The target is excisionase from Clostridium.

Target sequence: MEELLKEILVELRKNSEKENAGDKLTYTLKECSYISGIGLNTLQEEISKQNSDFPFFKIGKKVMVDKKLFHQWLENISMVHQELRK

Starting antibody Fv: VH: EVQLVESGGGLVQPGRSLRLSCTASGFTFSSYLMSWVRQAPGKGLEWVAEIFSKAQSYHTEYAESVKGRFTISRDDSKSIVYLQMNSLRTEDTALYYCTREITVYLPGSRFPYFAMDVWGKGTTVTVSS VL: DIQMTQSPSSVSASVGDRVTITCRASQSIFKSLNWYQQKPGKAPKLLIYAASNLQSGVPSRFSGSGSGTDFTLTISSLQPEDFASYFCQQSWSNTTTFGGGTKVEME

Modelled complex:
């Protein structure tokens, strides 16, 4: 866990320098909402539910989402016709 | 009995430094998030800084108004949280509270909630020429 | 940066009155909202956490509701010891913020 967090911090510094190229490795939940068109409150409900497979990790209290895992999650819920709760 | 006791406040001139201490007792200090919250005379509450436990690598966060000037730290062996305040300004004048934050998981939820459930009495910092 | 707008800034009320205080977040914070009570010369005291959960030892006349951006603290029947200032606080983001406060005063 600690080693993973250190690696993420290094990548976040690199990403701040690459944002002009639009190449991010992680998203905030608000960015997930913008990219997917899913409402922010709906994503917030999703991370709170025990039975959800929505991928997230935290830096402090802030929710962060791995880009690849988020896109995989979107593909999976689309393929199985999953209904997201309000 | 759970207690937080702040100390180290005083009257200082702008540009000077001051270090606040908060001594904790009656709970497993090393397991909790700790924060500083300040209140200017006659004003509302303003969060200043927080420091997580060892489980989250002592991660810290700061209000934008103090970032780069204040440093929060903790000594788990002594059950003390510190606030080092450098380059003090008149707008830093306030009563400074130490707080303990709890992490709560409600039934059926995997997402934690945070709240400041214990507060000290505060220590006064006055920055004046 | 999440702004918390609390209203009203003050309310005059009598013992026995129902008092309602509102708090609005500039973005959705789900249920990550707390309420605190502060009496003059005293430290704040946690009343409600996670929008609607009563802290141990807080009388049942206090209740909280809301999710997303709009939240309410209700005192169903005001008691003499309830004259105080009340603050909401979002705990969703790393840069937590408090509302501006509401002073509940006699009369």
């Amino acid at each position: 866990m600690e080693e993973l967090l250190k690696e993420i911090l290094v990548e976040l510094r690199k990403n701040s320098e690459k944002e002009n190229a639009g190449d991010k490795l992680t998203y905030t939940l608000k960015e997930c909402s913008y990219i997917s068109g899913i409402g922010l409150n709906t994503l917030q409900e999703e991370i709170s539910k025990q039975n959800s497979d929505f991928p997230f990790f935290k830096i402090g209290k802030k929710v962060m989402v791995d880009k690849k895992l988020f896109h995989q999650w979107l593909e999976n819920i689309s393929m199985v016709h999953q209904e997201l709760r309000k | 009995e759970v207690q937080l006791v702040e100390s180290g406040g005083g009257l200082v001139q702008p540009g000077r430094s001051l270090r606040l201490s908060c001594t904790a007792s009656g709970f497993t200090f090393s397991s909790y998030l700790m924060s500083w919250v300040r209140q200017a005379p006659g004003k509302g509450l303003e969060w200043v800084a927080e420091i997580f436990s060892k489980a989250q690598s002592y991660h810290t966060e700061y209000a934008e108004s103090v970032k780069g000037r204040f440093t929060i730290s903790r000594d788990d062996s002594k059950s003390i949280v510190y606030l080092q305040m450098n380059s003090l300004r008149t707008e830093d004048t306030a009563l400074y509270y130490c707080t303990r934050e709890i992490t709560v998981y409600l039934p059926g939820s995997r997402f934690p909630y945070f709240a400041m459930d214990v507060w000290g009495k505060g220590t006064t910092v006055t920055v004046s020429s | 940066d999440i702004q918390m707008t609390q209203s009203p800034s003050s309310v005059s009320a009598s013992v026995g009155d129902r008092v309602t205080i509102t708090c609005r977040a500039s973005q959705s914070i789900f249920k990550s909202l707390n309420w605190y009570q502060q009496k003059p010369g005293k430290a704040p005291k946690l009343l409600i956490y996670a929008a609607s959960n009563l802290q141990s030892g807080v009388p049942s006349r206090f209740s909280g509701s809301g999710s997303g951006t709009d939240f309410t603290l209700t005192i169903s029947s005001l008691q003499p010891e309830d004259f105080a200032s009340y603050f909401c606080q979002q705990s969703w983001s790393n840069t937590t913020t408090f509302g501006g406060g509401t002073k509940v005063e006699m009369e």

Every structure and binding effect here is a computed prediction rather than a measurement.

## Trial 1: H:Arg110

We begin with H:p.Arg110Thr. H: and L: mark the binder's heavy and light chains, each numbered sequentially, and unprefixed residues are the target's. This CDR-H3 arginine hydrogen-bonds to the backbone of Ile47, Ser48, Lys49 and Phe54, and rests against Lys49, Gln50 and Phe56.

If threonine is introduced, the predicted verdict for binding is essentially no change, so the starting design remains the running best. Threonine makes no lasting contact, and H:Phe111 loses touch with Val63. The contacts don't explain why these losses cost so little.

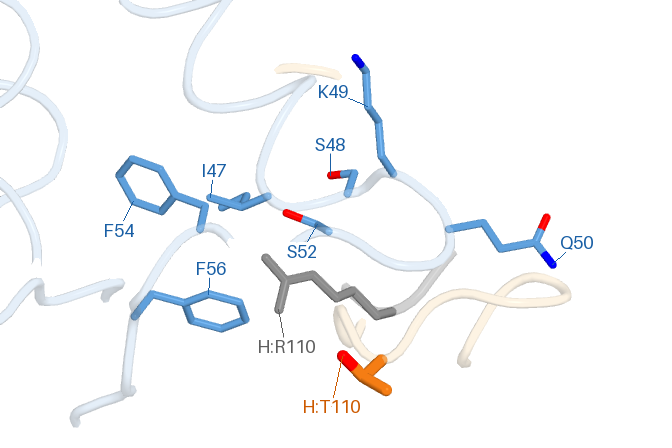
H:p.Arg110Thr, with the old side chain gray, the new one orange, and target residues including Ile47, Ser48, Gln50 and Phe56 blue. These views use one predicted model apiece and draw its polar contacts as dashes; some don't hold up in repeat predictions, and the text doesn't count them.

## Trial 2: H:Phe114 and L:Ser28

Next, H:p.Phe114Ile comes with L:p.Ser28Gly. The CDR-H3 phenylalanine lies against Lys61, while the CDR-L1 serine touches Leu40 and hydrogen-bonds to Asn41 and Gln44.

Binding-wise, this variant is predicted to be severely impaired, and it cannot be placed reliably on the target. Losing the ring or the hydroxyl could be responsible; we can't separate them.

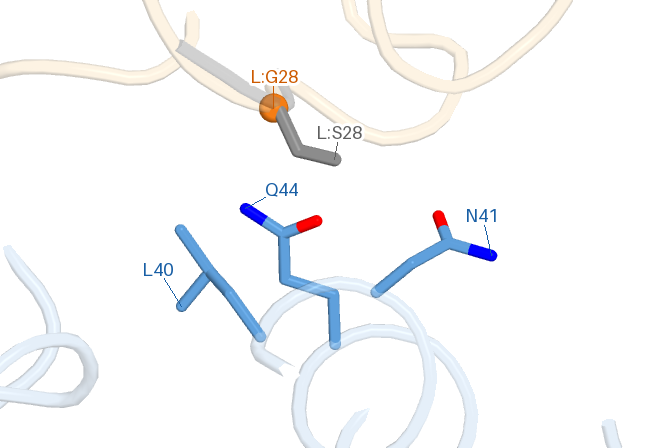
L:p.Ser28Gly, overlaid on the earlier pose beside target Leu40, Asn41 and Gln44.

## Trial 3: H:Phe111

Now consider H:p.Phe111Tyr, which adds a hydroxyl to a CDR-H3 ring nestled against Ile47, Ser48 and Val63.

The variant is expected to bind far less strongly. No dependable complex emerges, but a plausible reading is that this largely nonpolar patch has trouble accepting a longer side chain with a polar tip.

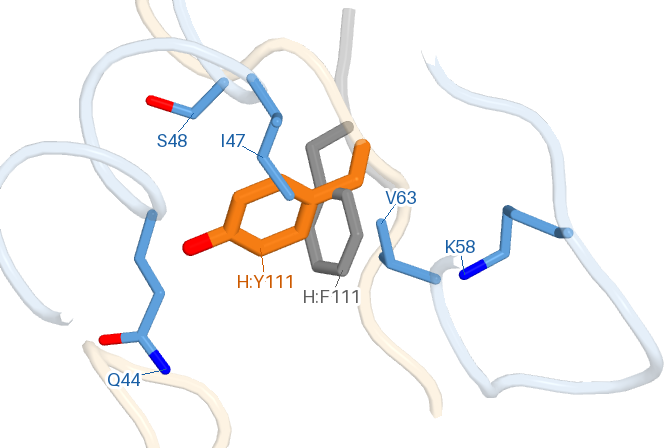
H:p.Phe111Tyr, overlaid on the earlier pose near target Ile47, Ser48 and Val63.

## Trial 4: H:Phe111 and H:Phe114

Here H:p.Phe111Tyr returns with H:p.Phe114Val, changing both the ring beside Ile47, Ser48 and Val63 and the ring beside Lys61.

Once these edits are made, the binder is predicted to hold the target much more loosely. Its position is uncertain. Tyrosine alone is enough for a large loss, so we learn only that valine doesn't rescue it.

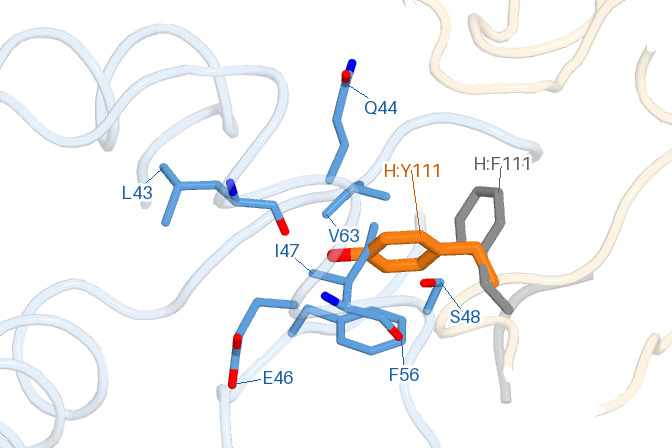
H:p.Phe111Tyr from the double variant, overlaid on the earlier pose near target Ile47, Ser48, Phe56 and Val63.

## Trial 5: H:Phe114

With H:p.Phe114Tyr, the hydroxyl goes onto the ring that lies against Lys61.

If we introduce it, the computed verdict is improved binding, and this becomes the running best. Tyrosine keeps the Lys61 contact. Elsewhere, H:Arg110 gains hydrogen bonds to the backbone of Glu46 and Ser52 and settles against Ile47, while L:Phe30 loses its backbone hydrogen bond to Gln44. A ring with a polar tip may suit these charged surroundings, and may shift the loop favorably.

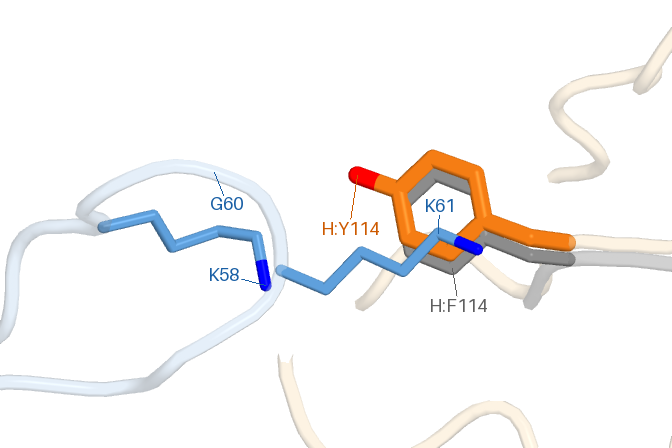
H:p.Phe114Tyr with target Lys58, Gly60 and Lys61.

## Trial 6: H:Leu33 and L:Phe30

Carrying H:Tyr114 forward, we come to H:p.Leu33Tyr with L:p.Phe30Trp. The CDR-H1 leucine only grazes Lys61; the CDR-L1 phenylalanine lies along a target helix at Gln44, Glu45 and Ser48.

In terms of predicted binding, the variant is greatly impaired, with no trustworthy placement. Both side chains grow, so crowding at either site is possible.

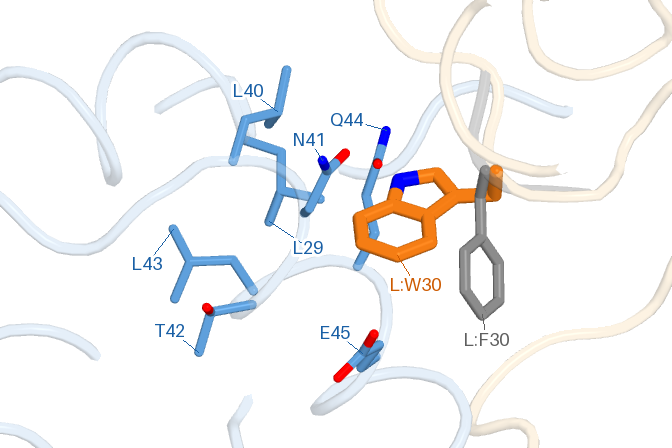
L:p.Phe30Trp, overlaid on the earlier pose near target Asn41, Gln44 and Glu45.

## Trial 7: L:Asn94

In CDR-L3, L:p.Asn94Pro replaces an asparagine that hydrogen-bonds to the backbone of Ile59, Lys61 and Lys62, around a turn between target strands.

This variant probably binds far less strongly, according to the prediction, and its contacts are unresolved. Proline cannot donate hydrogen bonds and also restricts the loop's backbone. Either could matter.

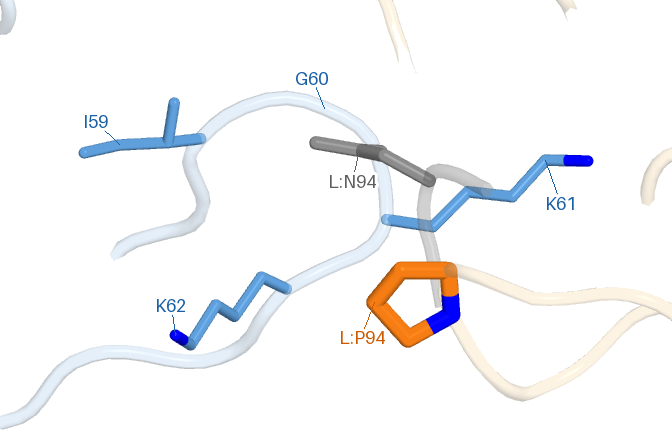
L:p.Asn94Pro with target Ile59, Gly60, Lys61 and Lys62.

## Trial 8: H:Phe52

At the same turn, H:p.Phe52Val changes the CDR-H2 residue covering Gly60 and Lys61.

Once valine is in place, the modelled binding is much looser, and no clear arrangement appears. Glycine leaves backbone exposed for a flat ring to lie on, and a short, branched valine probably cannot cover it.

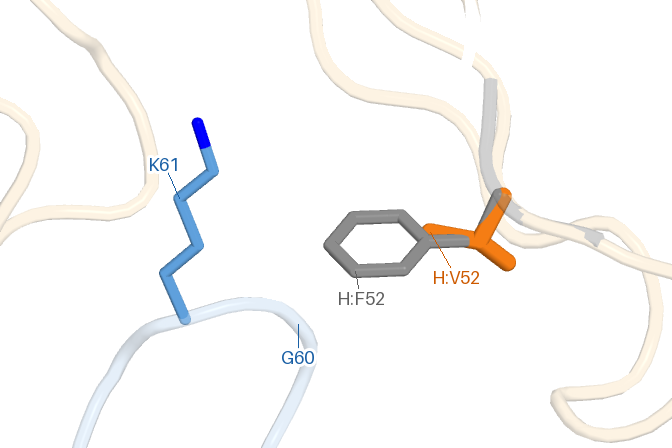
H:p.Phe52Val, overlaid on the earlier pose beside target Gly60 and Lys61.

## Trial 9: H:Arg110 and H:Pro112

Back in CDR-H3, H:p.Arg110Tyr accompanies H:p.Pro112Glu. The arginine bonds to target backbone at points from Glu46 to Phe54, and the proline rests on Lys58.

If both are introduced, the predicted verdict is a large impairment, with the binding geometry undetermined. Since threonine is tolerated at H:110 in the starting design, tyrosine's bulk or the replacement of a rigid proline seems a likelier cause than simply losing arginine.

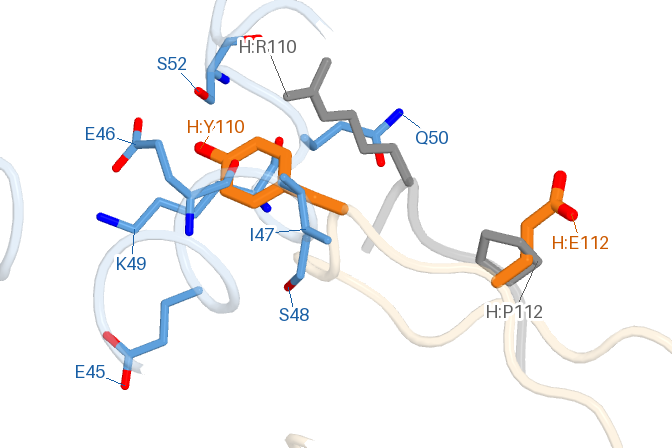
H:p.Arg110Tyr and H:p.Pro112Glu, overlaid on the earlier pose near target Glu45 through Gln50 and Ser52.

## Trial 10: L:Asn94

L:p.Asn94Ser puts a small polar residue where asparagine bonds to the backbone of Ile59, Lys61 and Lys62.

Binding-wise, the serine variant is computed to be much worse, and it finds no convincing fit. Taken with proline, this suggests the turn needs the reach and bonding geometry of asparagine's amide.

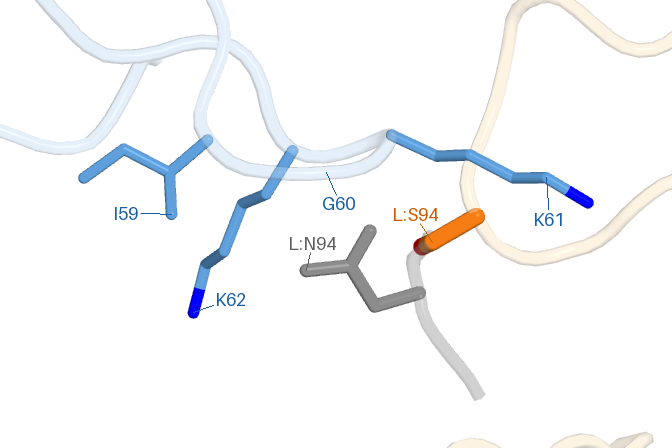
L:p.Asn94Ser with target Ile59 through Lys62.

## Trial 11: H:Gly108

H:p.Gly108Tyr adds a ring where CDR-H3 just brushes Ser48, Lys49 and Gln50.

The variant is expected to bind much more weakly. Without a reliable structure we can only infer why: the loop may need glycine's backbone freedom, or there may be no room for a ring.

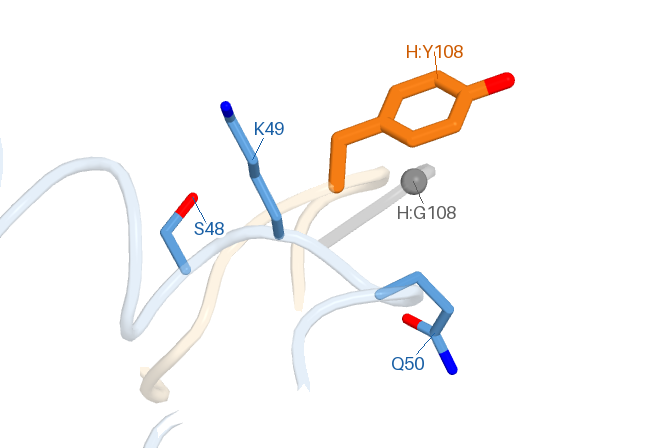
H:p.Gly108Tyr, overlaid on the earlier pose beside target Ser48, Lys49 and Gln50.

## Trial 12: L:Trp92

L:p.Trp92Glu replaces the CDR-L3 tryptophan spanning Leu29, Gln44, Ile47 and Val63.

Once glutamate takes over, the predicted hold on the target is far looser, and we have no dependable contacts to inspect. The likely cost is losing a broad ring while bringing a charge to a mostly hydrophobic surface.

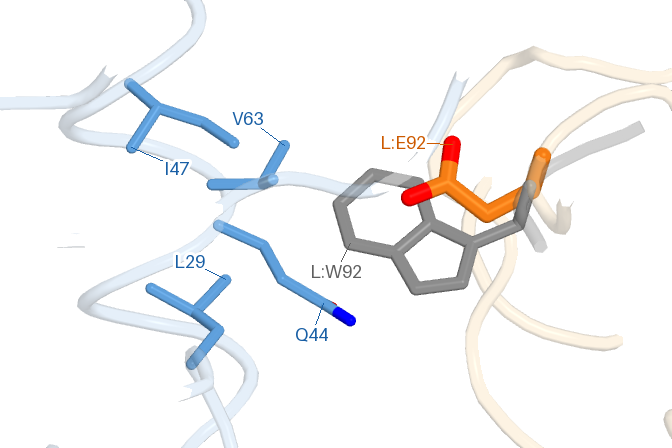
L:p.Trp92Glu with target Leu29, Gln44, Ile47 and Val63.

## Trial 13: H:Glu101 and H:Tyr105

Now H:p.Glu101Asp pairs with H:p.Tyr105Leu, both in CDR-H3. The glutamate forms a salt bridge with Lys61; the tyrosine has no persistent target contact.

If we introduce the pair, the computed verdict is severe impairment, with no well-defined complex. Aspartate keeps the charge but may fall short of Lys61. Alternatively, the tyrosine may support the loop's shape.

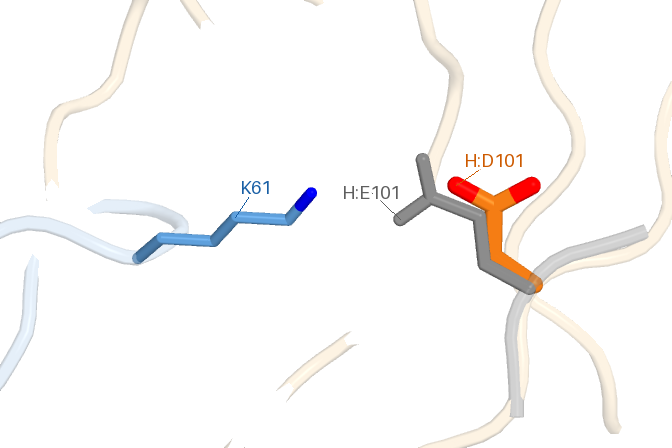
H:p.Glu101Asp, overlaid on the earlier pose beside target Lys61.

## Trial 14: H:Ser109

H:p.Ser109Leu exchanges a CDR-H3 serine that hydrogen-bonds to the backbone of Ser48.

As for binding, the variant is predicted to be about unchanged, and the running best keeps serine. Leucine leans on Ser48 instead. H:Phe111 adds packing with Phe56, as does L:Ser28 with Asn41, and L:Phe30 regains its backbone bond to Gln44. The serine's hydrogen bond therefore looks replaceable.

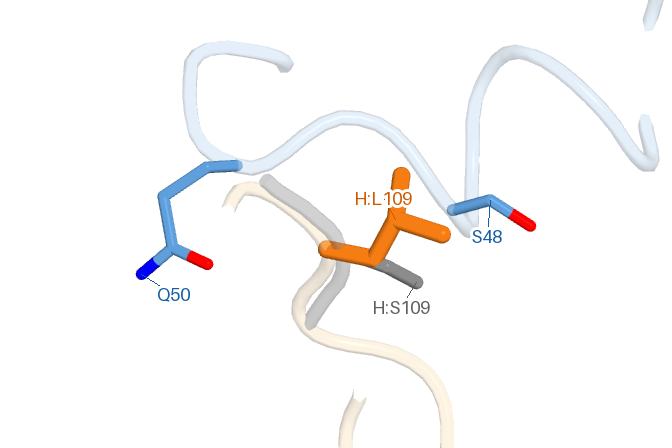
H:p.Ser109Leu with target Ser48 and Gln50.

## Trial 15: L:Thr96

L:p.Thr96Trp changes a CDR-L3 threonine that has no regular contact with the target.

The prediction is that this variant binds far less strongly. Its placement is unclear, but so large a ring might crowd the space around Lys61.

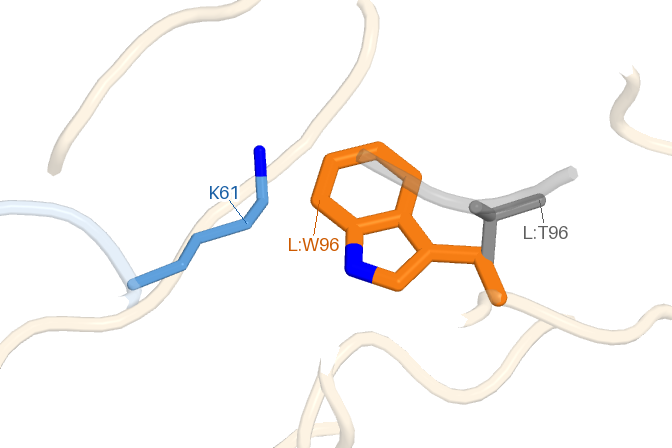
L:p.Thr96Trp with target Lys61.

## Trial 16: H:Ser109 and L:Thr96

These positions now change together, through H:p.Ser109Thr and L:p.Thr96Asp. Recall that H:Ser109 bonds to the Ser48 backbone, while L:Thr96 has no steady target partner.

Once the pair is adopted, the binder is predicted to grip more tightly, and both edits join the running best. L:Asp96 forms a salt bridge with Lys61. H:Thr109 only skims Ser48 and Gln50, and H:Arg110 loses a backbone hydrogen bond to Gln50. A compact acid could suit the space by Lys61 where tryptophan doesn't, but neither edit is tested alone, so neither gets the credit.

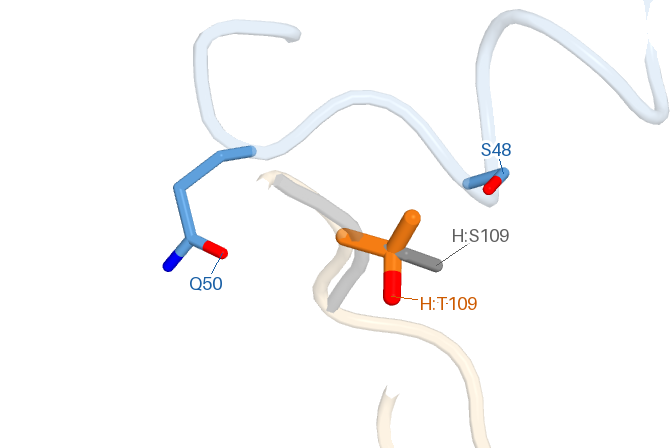
H:p.Ser109Thr with target Ser48 and Gln50.

## Trial 17: H:Tyr114

H:p.Tyr114Gln swaps the ring against Lys61 for a flexible amide.

If glutamine is introduced, the predicted verdict is a large loss of binding, with no credible bound arrangement. Phenylalanine serves here and tyrosine does better, so polarity alone seems insufficient. The lysine's hydrocarbon stem probably favors an aromatic face.

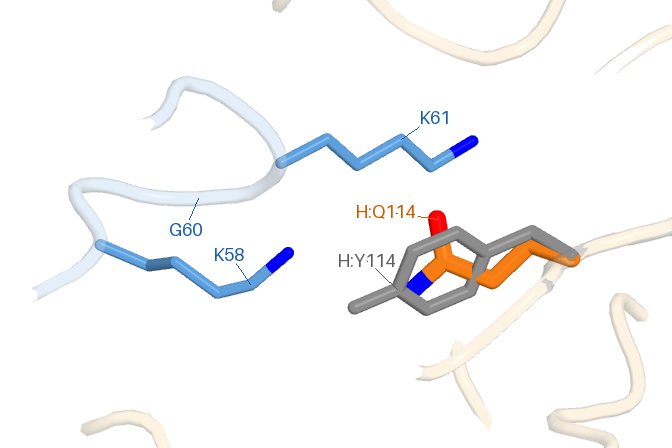
H:p.Tyr114Gln, overlaid on the earlier pose beside target Lys58, Gly60 and Lys61.

## Trial 18: H:Phe111

H:p.Phe111Leu puts a branched aliphatic side chain where the ring meets Ile47, Ser48 and Val63.

Binding-wise, the leucine variant is predicted to be improved, and it becomes the running best. Leucine keeps Ile47 and Ser48 and trades Val63 for Phe56, while H:Arg110 loses its bond to the Glu46 backbone. Given tyrosine's result, this patch seems to prefer something compact and nonpolar.

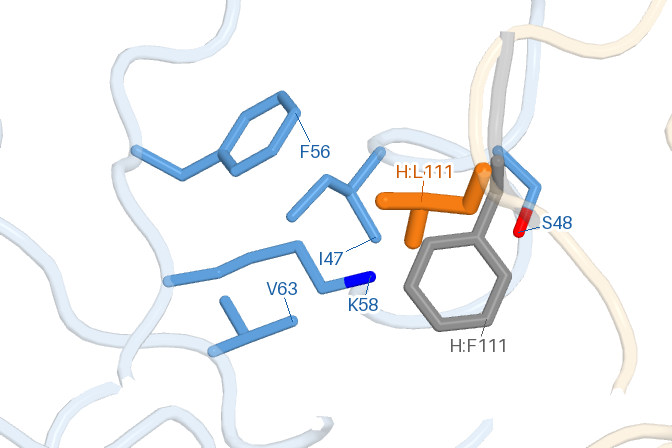
H:p.Phe111Leu with target Ile47, Ser48, Phe56, Lys58 and Val63.

## What this target wants

The overall best carries H:p.Ser109Thr, H:p.Phe111Leu, H:p.Phe114Tyr and L:p.Thr96Asp. It is predicted to bind far better than the start, through a confidently modelled interface.

Final sequence: VH: EVQLVESGGGLVQPGRSLRLSCTASGFTFSSYLMSWVRQAPGKGLEWVAEIFSKAQSYHTEYAESVKGRFTISRDDSKSIVYLQMNSLRTEDTALYYCTREITVYLPGTRLPYYAMDVWGKGTTVTVSS VL: DIQMTQSPSSVSASVGDRVTITCRASQSIFKSLNWYQQKPGKAPKLLIYAASNLQSGVPSRFSGSGSGTDFTLTISSLQPEDFASYFCQQSWSNTDTFGGGTKVEME

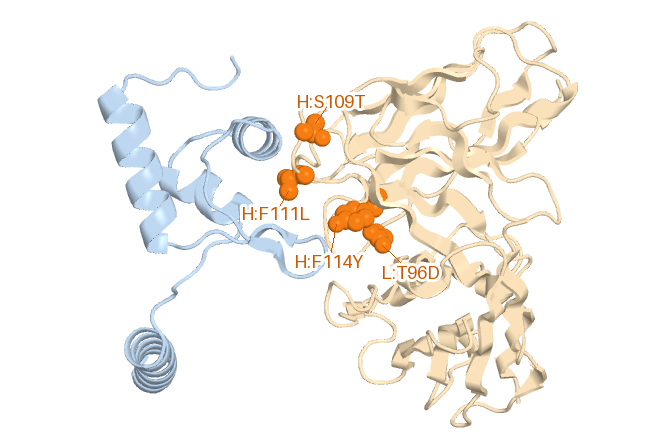
The whole final complex, with the target pale blue, the binder pale orange, and side chains that differ from the start as orange spheres.

So what should we take away? The predictions favor surrounding target Lys61 with acids and aromatic rings. H:Glu50, H:Glu101 and L:Asp96 supply salt bridges, while H:Phe52 and H:Tyr114 provide flat faces, the tyrosine also hydrogen-bonding to Lys58 in the final model. The backbone of that turn appears to need the amide of L:Asn94.

Around Ile47, they favor hydrophobic side chains of matching size: a broad tryptophan at L:92 and a compact leucine at H:111. L:Ser28 and L:Phe30 line the target helix, though neither is edited alone. H:Ser109 and even the richly connected H:Arg110 each tolerate a replacement, so contacts alone are a poor guide to importance.

The predictions argue against a hydroxyl on the ring at H:111, an acid at L:92, losing the amide at L:94, and removing the rings at H:52 or H:114. They also favor keeping H:108 and L:96 small, since a position with little target contact may still have no room to spare.